The target is a DUF493 domain-containing protein from Marispirochaeta.

Target sequence: MQDPADPDYPEGMNDSPQILYPARIMMKVIMSAKETEEENRRRIHDTVAPLGYQPSGFSSRLSRKGRWMSISFFAEVESNSALQKLYQTLAELPGAQVVL

Starting nanobody, numbered sequentially along the chain: EVQLVESGGGLVQPGGSLRLSCAASGFTFSSYGMAWFRQAPGKEREGVSGIIIKIGLTYYADSVKGRFTISSDNAKNTVYLQMNSLRPEDTAVYYCARAQNKGGRPGHASLYEYWGKGTLVTVSS

All structures and binding effects here are predictions from modelled interfaces, not measurements.

What happens if the nanobody's CDR3 changes from lysine 102 to isoleucine and histidine 108 to leucine?

Result: The pair is predicted to diminish binding, so the starting design remains the baseline. Lys102 hydrogen-bonds to the backbone of target Ala91 and Ala96, which an isoleucine side chain cannot do, while His108 rests against target Ile19. The variant has no reliable pose in which to check either loss.

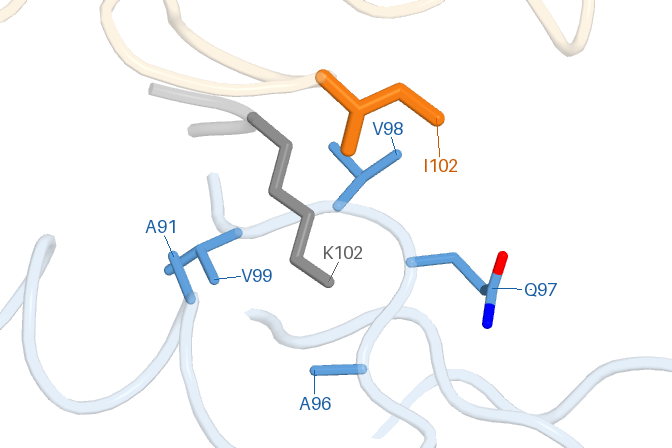
Lysine 102 to isoleucine, overlaid on the baseline pose near Ala91 and Ala96, with the old side chain gray, the new one orange and target residues blue. Here and below, any dashes link polar atoms that lie close in one sampled model; the text follows the consensus of the predictions, so the two can differ.

How does CDR3 take glycine 103 to arginine with leucine 111 to tyrosine?

Result: These replacements are expected to reduce affinity. Gly103 only grazes target Val99, and Leu111 lies against the target helix at Gln84 and Tyr87. Larger side chains may crowd these sites, though the variant's placement is too uncertain to tell.

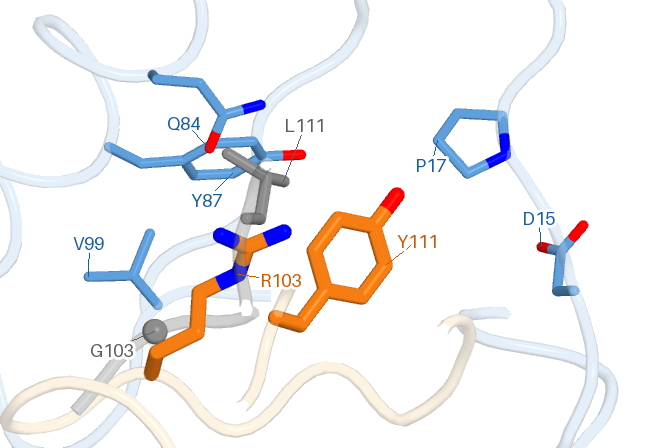
Glycine 103 to arginine and leucine 111 to tyrosine, with target Gln84, Tyr87 and Val99.

What about leucine 57 to methionine in CDR2, with glycine 107 to aspartate in CDR3?

Result: The combination is predicted to be deleterious, and no dependable pose emerges. Leu57 contacts target Tyr9, and Gly107 skims the target loop from Asn14 to Pro17. An aspartate there might be cramped, or repelled by target Asp15.

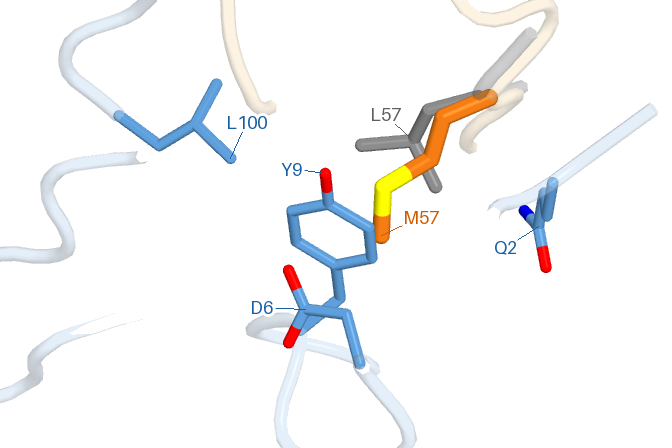
Leucine 57 to methionine, overlaid on the baseline pose near target Tyr9 and Leu100.

Suppose tyrosine 59 to valine in CDR2 accompanies arginine 105 to aspartate in CDR3?

Result: Affinity is expected to fall. Tyr59 covers target Pro10 and Leu100, while Arg105 touches target Met13 and hydrogen-bonds to Tyr87 and the Met26 backbone. Both new side chains are shorter and one reverses a charge, but without a trustworthy pose the cause stays open.

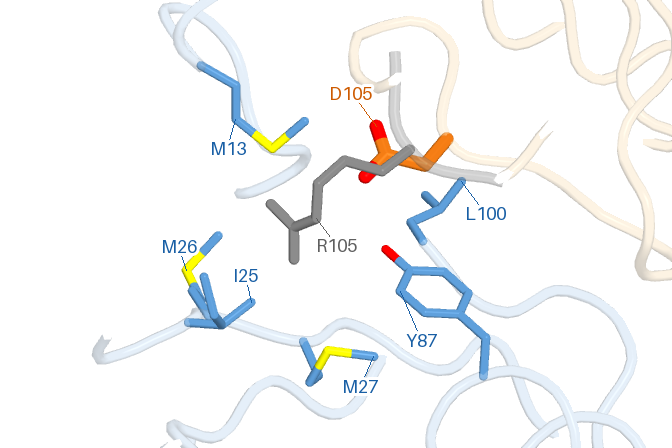
Arginine 105 to aspartate, overlaid on the baseline pose near target Met13, Met26 and Tyr87.

What follows from leucine 57 to tyrosine in CDR2 and serine 110 to arginine in CDR3?

Result: This pairing is predicted to diminish binding. Leu57 meets target Tyr9, and Ser110 hydrogen-bonds to target Asn80 and, through its backbone, Gln84. The added bulk may fit poorly at either site, but the variant cannot be placed with confidence.

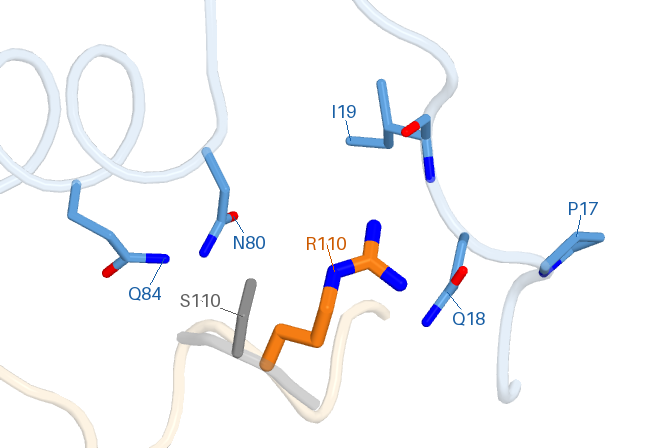
Serine 110 to arginine, with target Asn80 and Gln84.

How do isoleucine 55 to leucine in CDR2 and asparagine 101 to glutamate in CDR3 fare?

Result: Together they are predicted to be deleterious. Ile55 sits against target Val98, and Asn101 against target Ala91. Glutamate could bring a negative charge near target Glu92, a guess that the unresolved pose cannot confirm.

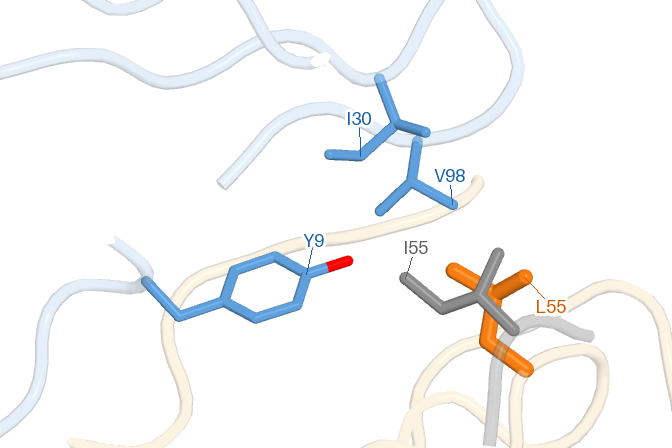
Isoleucine 55 to leucine, overlaid on the baseline pose near target Ile30 and Val98.

What comes of isoleucine 52 to phenylalanine in CDR2 with glycine 103 to valine in CDR3?

Result: The pair is predicted to boost binding and becomes the baseline. Phe52 keeps the contacts with target Val98 and Leu100, offering this hydrophobic strand a broader face. Val103 reaches target Tyr87, whereas glycine only brushed Val99. Better nonpolar packing plausibly outweighs the contacts lost between binder Asn101 and target Ala91, and binder Leu111 and target Gln84.

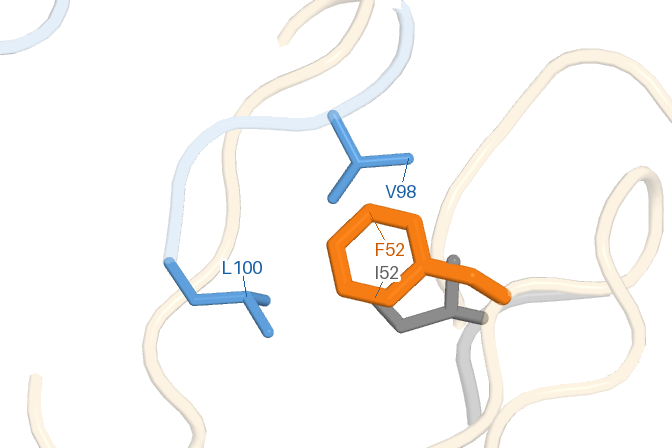
Isoleucine 52 to phenylalanine, with target Val98 and Leu100.

What if isoleucine 55 to methionine in CDR2 comes with proline 106 to leucine in CDR3?

Result: These replacements are expected to enhance affinity, and both are carried forward. In the baseline, Ile55 contacts target Ile30, Trp68 and Val98; flexible Met55 trades Ile30 for Gln97. Leu106 touches target Met13 less than proline does. Elsewhere, binder Asn101 regains target Ala91 and hydrogen-bonds to Glu92, and binder Arg105 forms a salt bridge with target Asp15, so the benefit may be partly indirect.

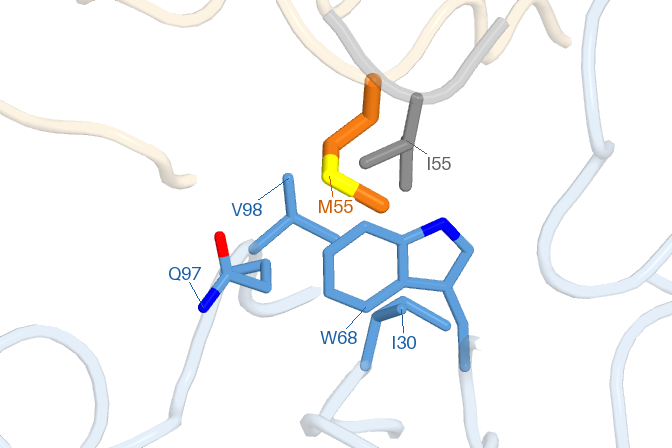
Isoleucine 55 to methionine, with target Ile30, Trp68, Gln97 and Val98.

Within CDR3, what is the effect of lysine 102 to leucine and leucine 106 to arginine?

Result: They are predicted to be strongly deleterious, leaving no credible pose. Leu106 has little contact to lose. Lys102, however, bonds to the backbone of target Ala91 and Ala96 and pairs its own backbone with Val99. Losing its amine is a likely cause, though arginine may contribute.

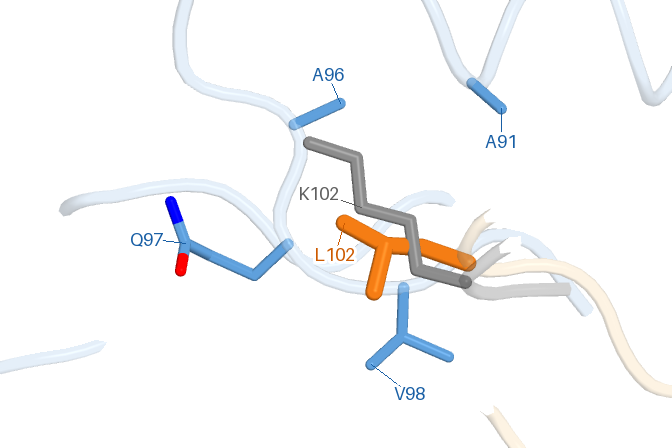
Lysine 102 to leucine, with target Ala91, Ala96 and Gln97.

And arginine 105 to serine with serine 110 to glutamate, both in CDR3?

Result: The change is predicted to be roughly neutral, and the baseline stays. Ser105 keeps the hydrogen bond and packing with target Tyr87 but gives up Asp15 and Met26. Glu110 bonds to target Asn80 but not Gln84. As the pose shifts, binder Leu57 moves from target Tyr9 to Val98, while binder Phe52 loses target Leu100 and binder Asn101 loses target Ala91. Arginine's extra bonds appear dispensable in this pairing.

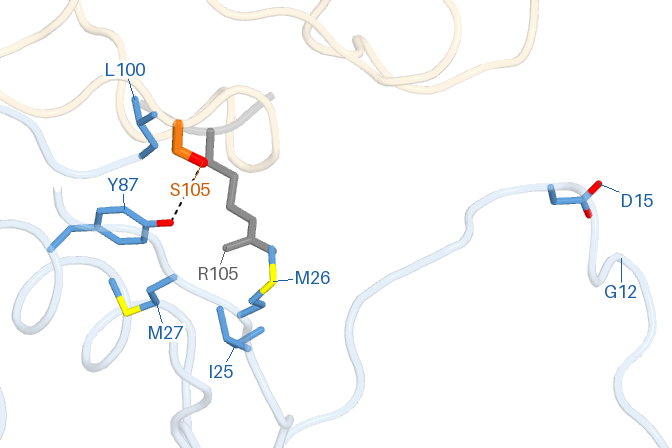
Arginine 105 to serine, with target Asp15, Met26 and Tyr87.

How does the design respond to phenylalanine 52 to aspartate in CDR2 and valine 103 to threonine in CDR3?

Result: Affinity is expected to drop sharply, and the pose becomes uncertain. Phe52 covers target Val98 and Leu100, and Val103 lies against target Tyr87 and Val99. Burying a charge or a hydroxyl against these largely nonpolar surfaces is probably costly.

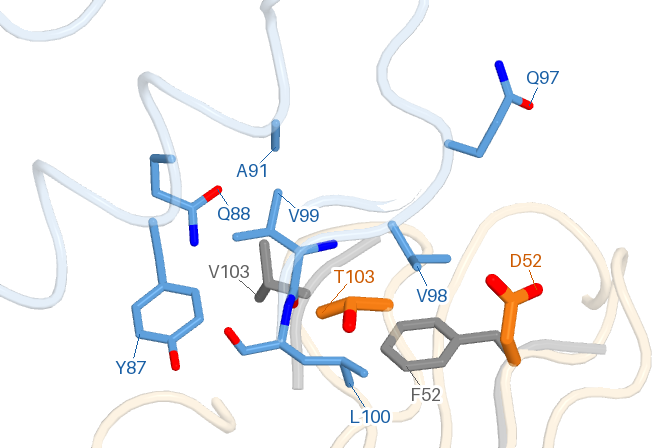
Phenylalanine 52 to aspartate and valine 103 to threonine, overlaid on the baseline pose near target Tyr87, Val98, Val99 and Leu100.

What do asparagine 101 to serine and leucine 106 to proline do in CDR3?

Result: They are predicted to diminish binding. The shorter Ser101 loses the bond to target Glu92 and hardly reaches Ala91. The restored Pro106 makes no lasting contact, where leucine grazed target Met13. The pose shifts, loosening CDR2 from target Tyr9 and Leu100 and breaking the salt bridge to Asp15, so the cost seems spread across the interface.

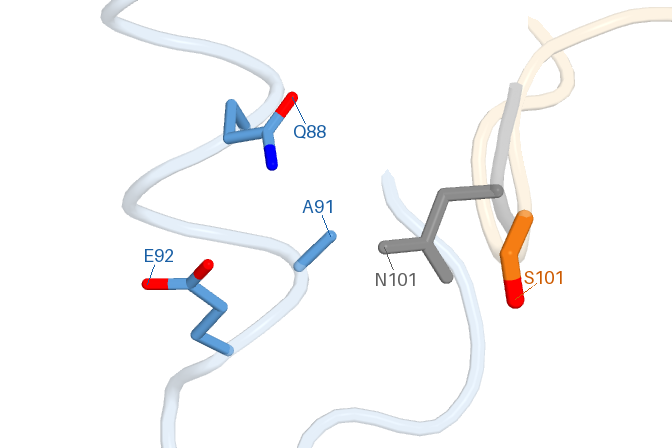
Asparagine 101 to serine, with target Ala91 and Glu92.

What about leucine 57 to arginine in CDR2 alongside serine 110 to threonine in CDR3?

Result: A large reduction in affinity is expected. Arg57 abandons target Tyr9 and only brushes Leu100. Thr110 retains hydrogen bonds to target Asn80 and, through its backbone, Gln84, which makes arginine the likelier cause. In the shifted pose, binder Asn101 loses target Ala91 and Glu92, and binder Arg105 loses its salt bridge.

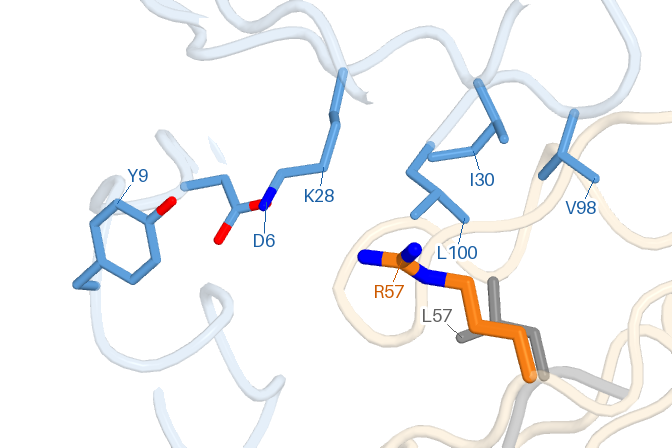
Leucine 57 to arginine, with target Tyr9, Val98 and Leu100.

Suppose CDR3 receives lysine 102 to arginine and valine 103 to proline?

Result: The pair is predicted to diminish binding greatly, with no reliable pose. Arginine keeps the charge of Lys102, but its broad tip may not fit by target Ala91 and Ala96. Proline in place of Val103 could distort the backbone running alongside target Val99.

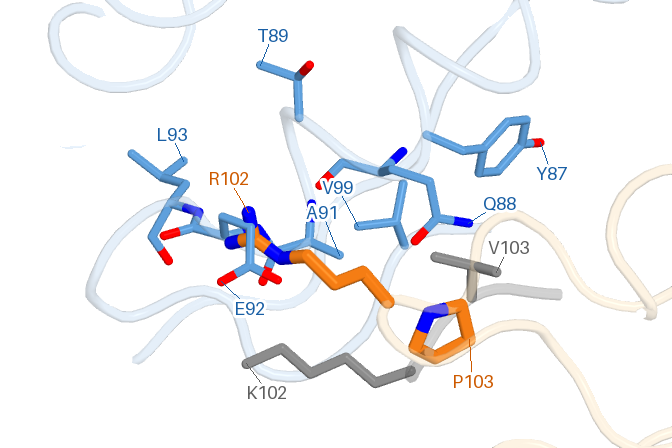
Lysine 102 to arginine and valine 103 to proline, overlaid on the baseline pose near target Tyr87, Ala91 and Val99.

How do histidine 108 to glutamate and serine 110 to threonine play out in CDR3?

Result: The combination is predicted to be beneficial and becomes the baseline. His108 by now lies against target Leu83 and Tyr87; Glu108 keeps Leu83 and hydrogen-bonds to Tyr21, whose hydroxyl suits a carboxylate. Thr110 holds target Gln84 but releases Asn80. Binder Gly107 gains a backbone bond with target Ile19, while binder Asn101 loses its bond to target Glu92. Threonine also appears in the round with Arg57, so its effect may be modest or depend on its partner.

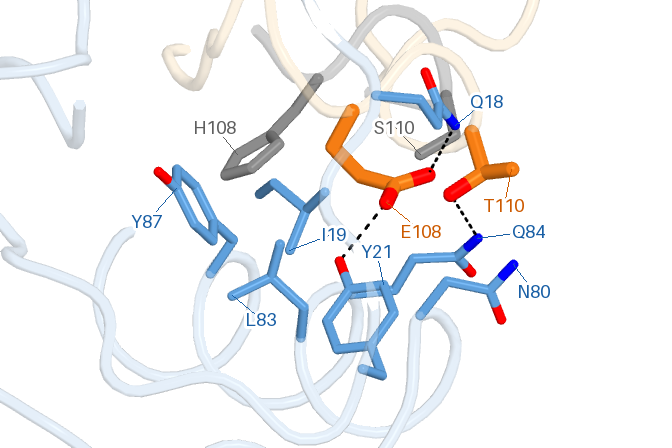
Histidine 108 to glutamate and serine 110 to threonine, with target Tyr21, Asn80, Leu83 and Gln84.

What follows from arginine 105 to leucine and glycine 107 to isoleucine in CDR3?

Result: They are expected to reduce affinity severely. Leu105 still touches target Tyr87 but loses Met13 and the hydrogen bonds to Met26 and Tyr87, the latter of which serine preserved. Ile107 presses against target Ile19 in place of glycine's backbone bond. The pose shifts, and new bonds from binder Glu108 and Thr110 to target Asn80 evidently cannot offset the losses, which include contacts with Val98 and Ala91.

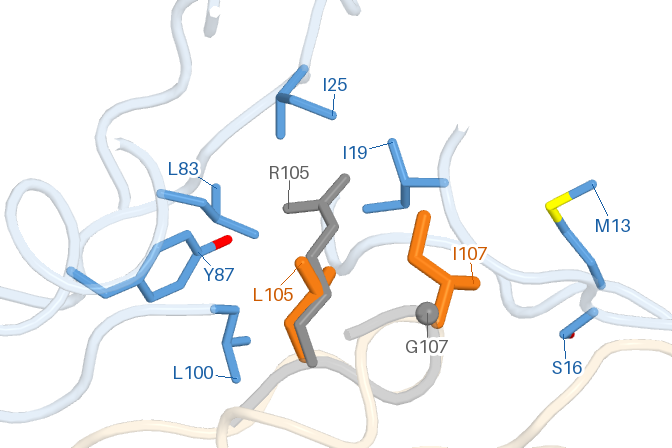
Arginine 105 to leucine and glycine 107 to isoleucine, with target Met13, Ile19 and Tyr87.

What if CDR3 takes lysine 102 to tryptophan and valine 103 to glutamine?

Result: This pair is predicted to be highly deleterious, and no convincing pose is found. A rigid indole is unlikely to reproduce lysine's bonds to target Ala91 and Ala96, and glutamine puts a polar group where valine meets target Tyr87 and Val99.

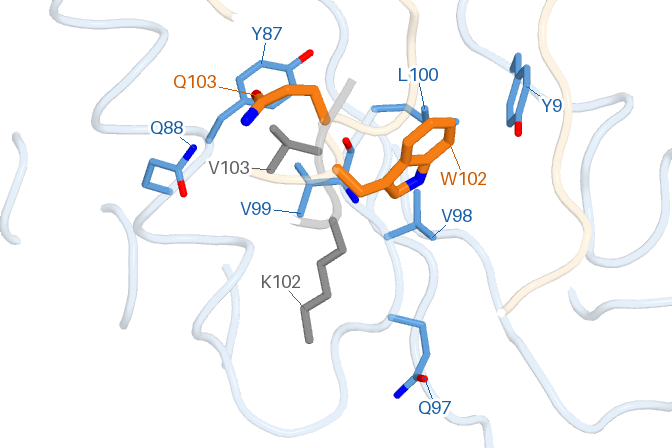
Lysine 102 to tryptophan and valine 103 to glutamine, with target Tyr87, Gln97 and Val99.

How does CDR3 handle lysine 102 to phenylalanine with glutamate 108 to serine?

Result: Binding is predicted to diminish steeply. Phenylalanine has no side-chain donor for the backbone of target Ala91 and Ala96, and serine is probably too short to replace glutamate at target Tyr21 and Leu83. With the pose undetermined, the effects cannot be separated.

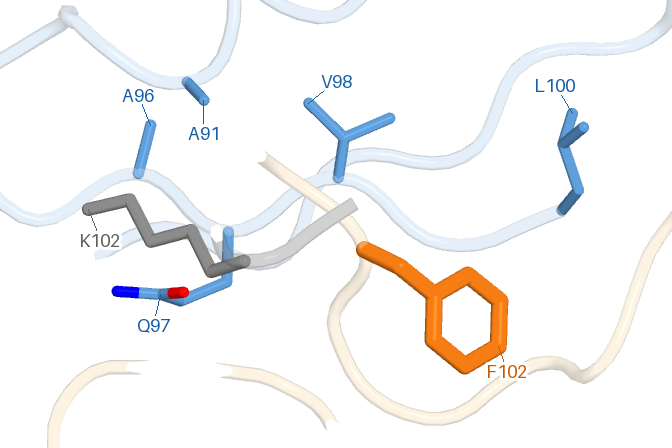
Lysine 102 to phenylalanine, with target Ala91, Ala96 and Gln97.

The best design overall carries Phe52, Met55, Val103, Leu106, Glu108 and Thr110. It is predicted to bind far better than the starting nanobody, with moderate confidence in its modelled interface.

Final sequence: EVQLVESGGGLVQPGGSLRLSCAASGFTFSSYGMAWFRQAPGKEREGVSGIFIKMGLTYYADSVKGRFTISSDNAKNTVYLQMNSLRPEDTAVYYCARAQNKVGRLGEATLYEYWGKGTLVTVSS

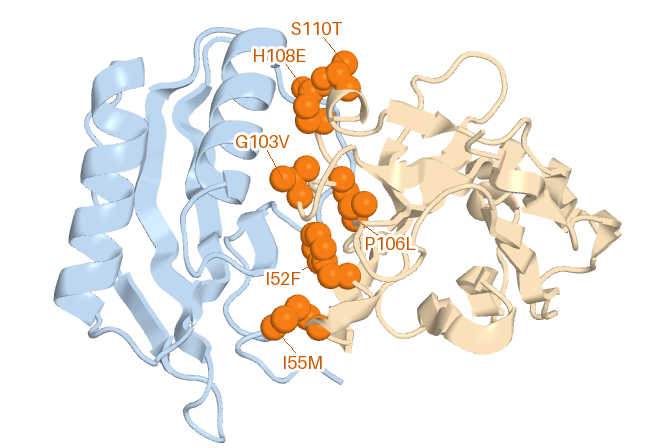
The whole final complex, with the target pale blue, the binder pale orange and the side chains that differ from the start as orange spheres.

What, then, does this target want? Because replacements come in pairs, each preference is an inference. The predictions favor hydrophobic CDR2 side chains: Phe52 on target Val98 and Leu100, Met55 on Trp68 and Val98, and Leu57 and Tyr59 on Tyr9.

In CDR3 they favor Lys102 for the backbone of target Ala91 and Ala96, a compact nonpolar Val103 against Tyr87 and Val99, and glycines at 104 and 107, whose backbones pair with Val99 and Ile19. Binder position 105 seems to want a hydrogen-bond donor for target Tyr87. Glu108 suits target Tyr21, while Thr110 and Leu111 suit Gln84.

The predictions discourage replacing binder Lys102, since every variant without it fares worse, as well as charge at 52 or 57, polar residues or proline at 103, and adding a side chain at 107.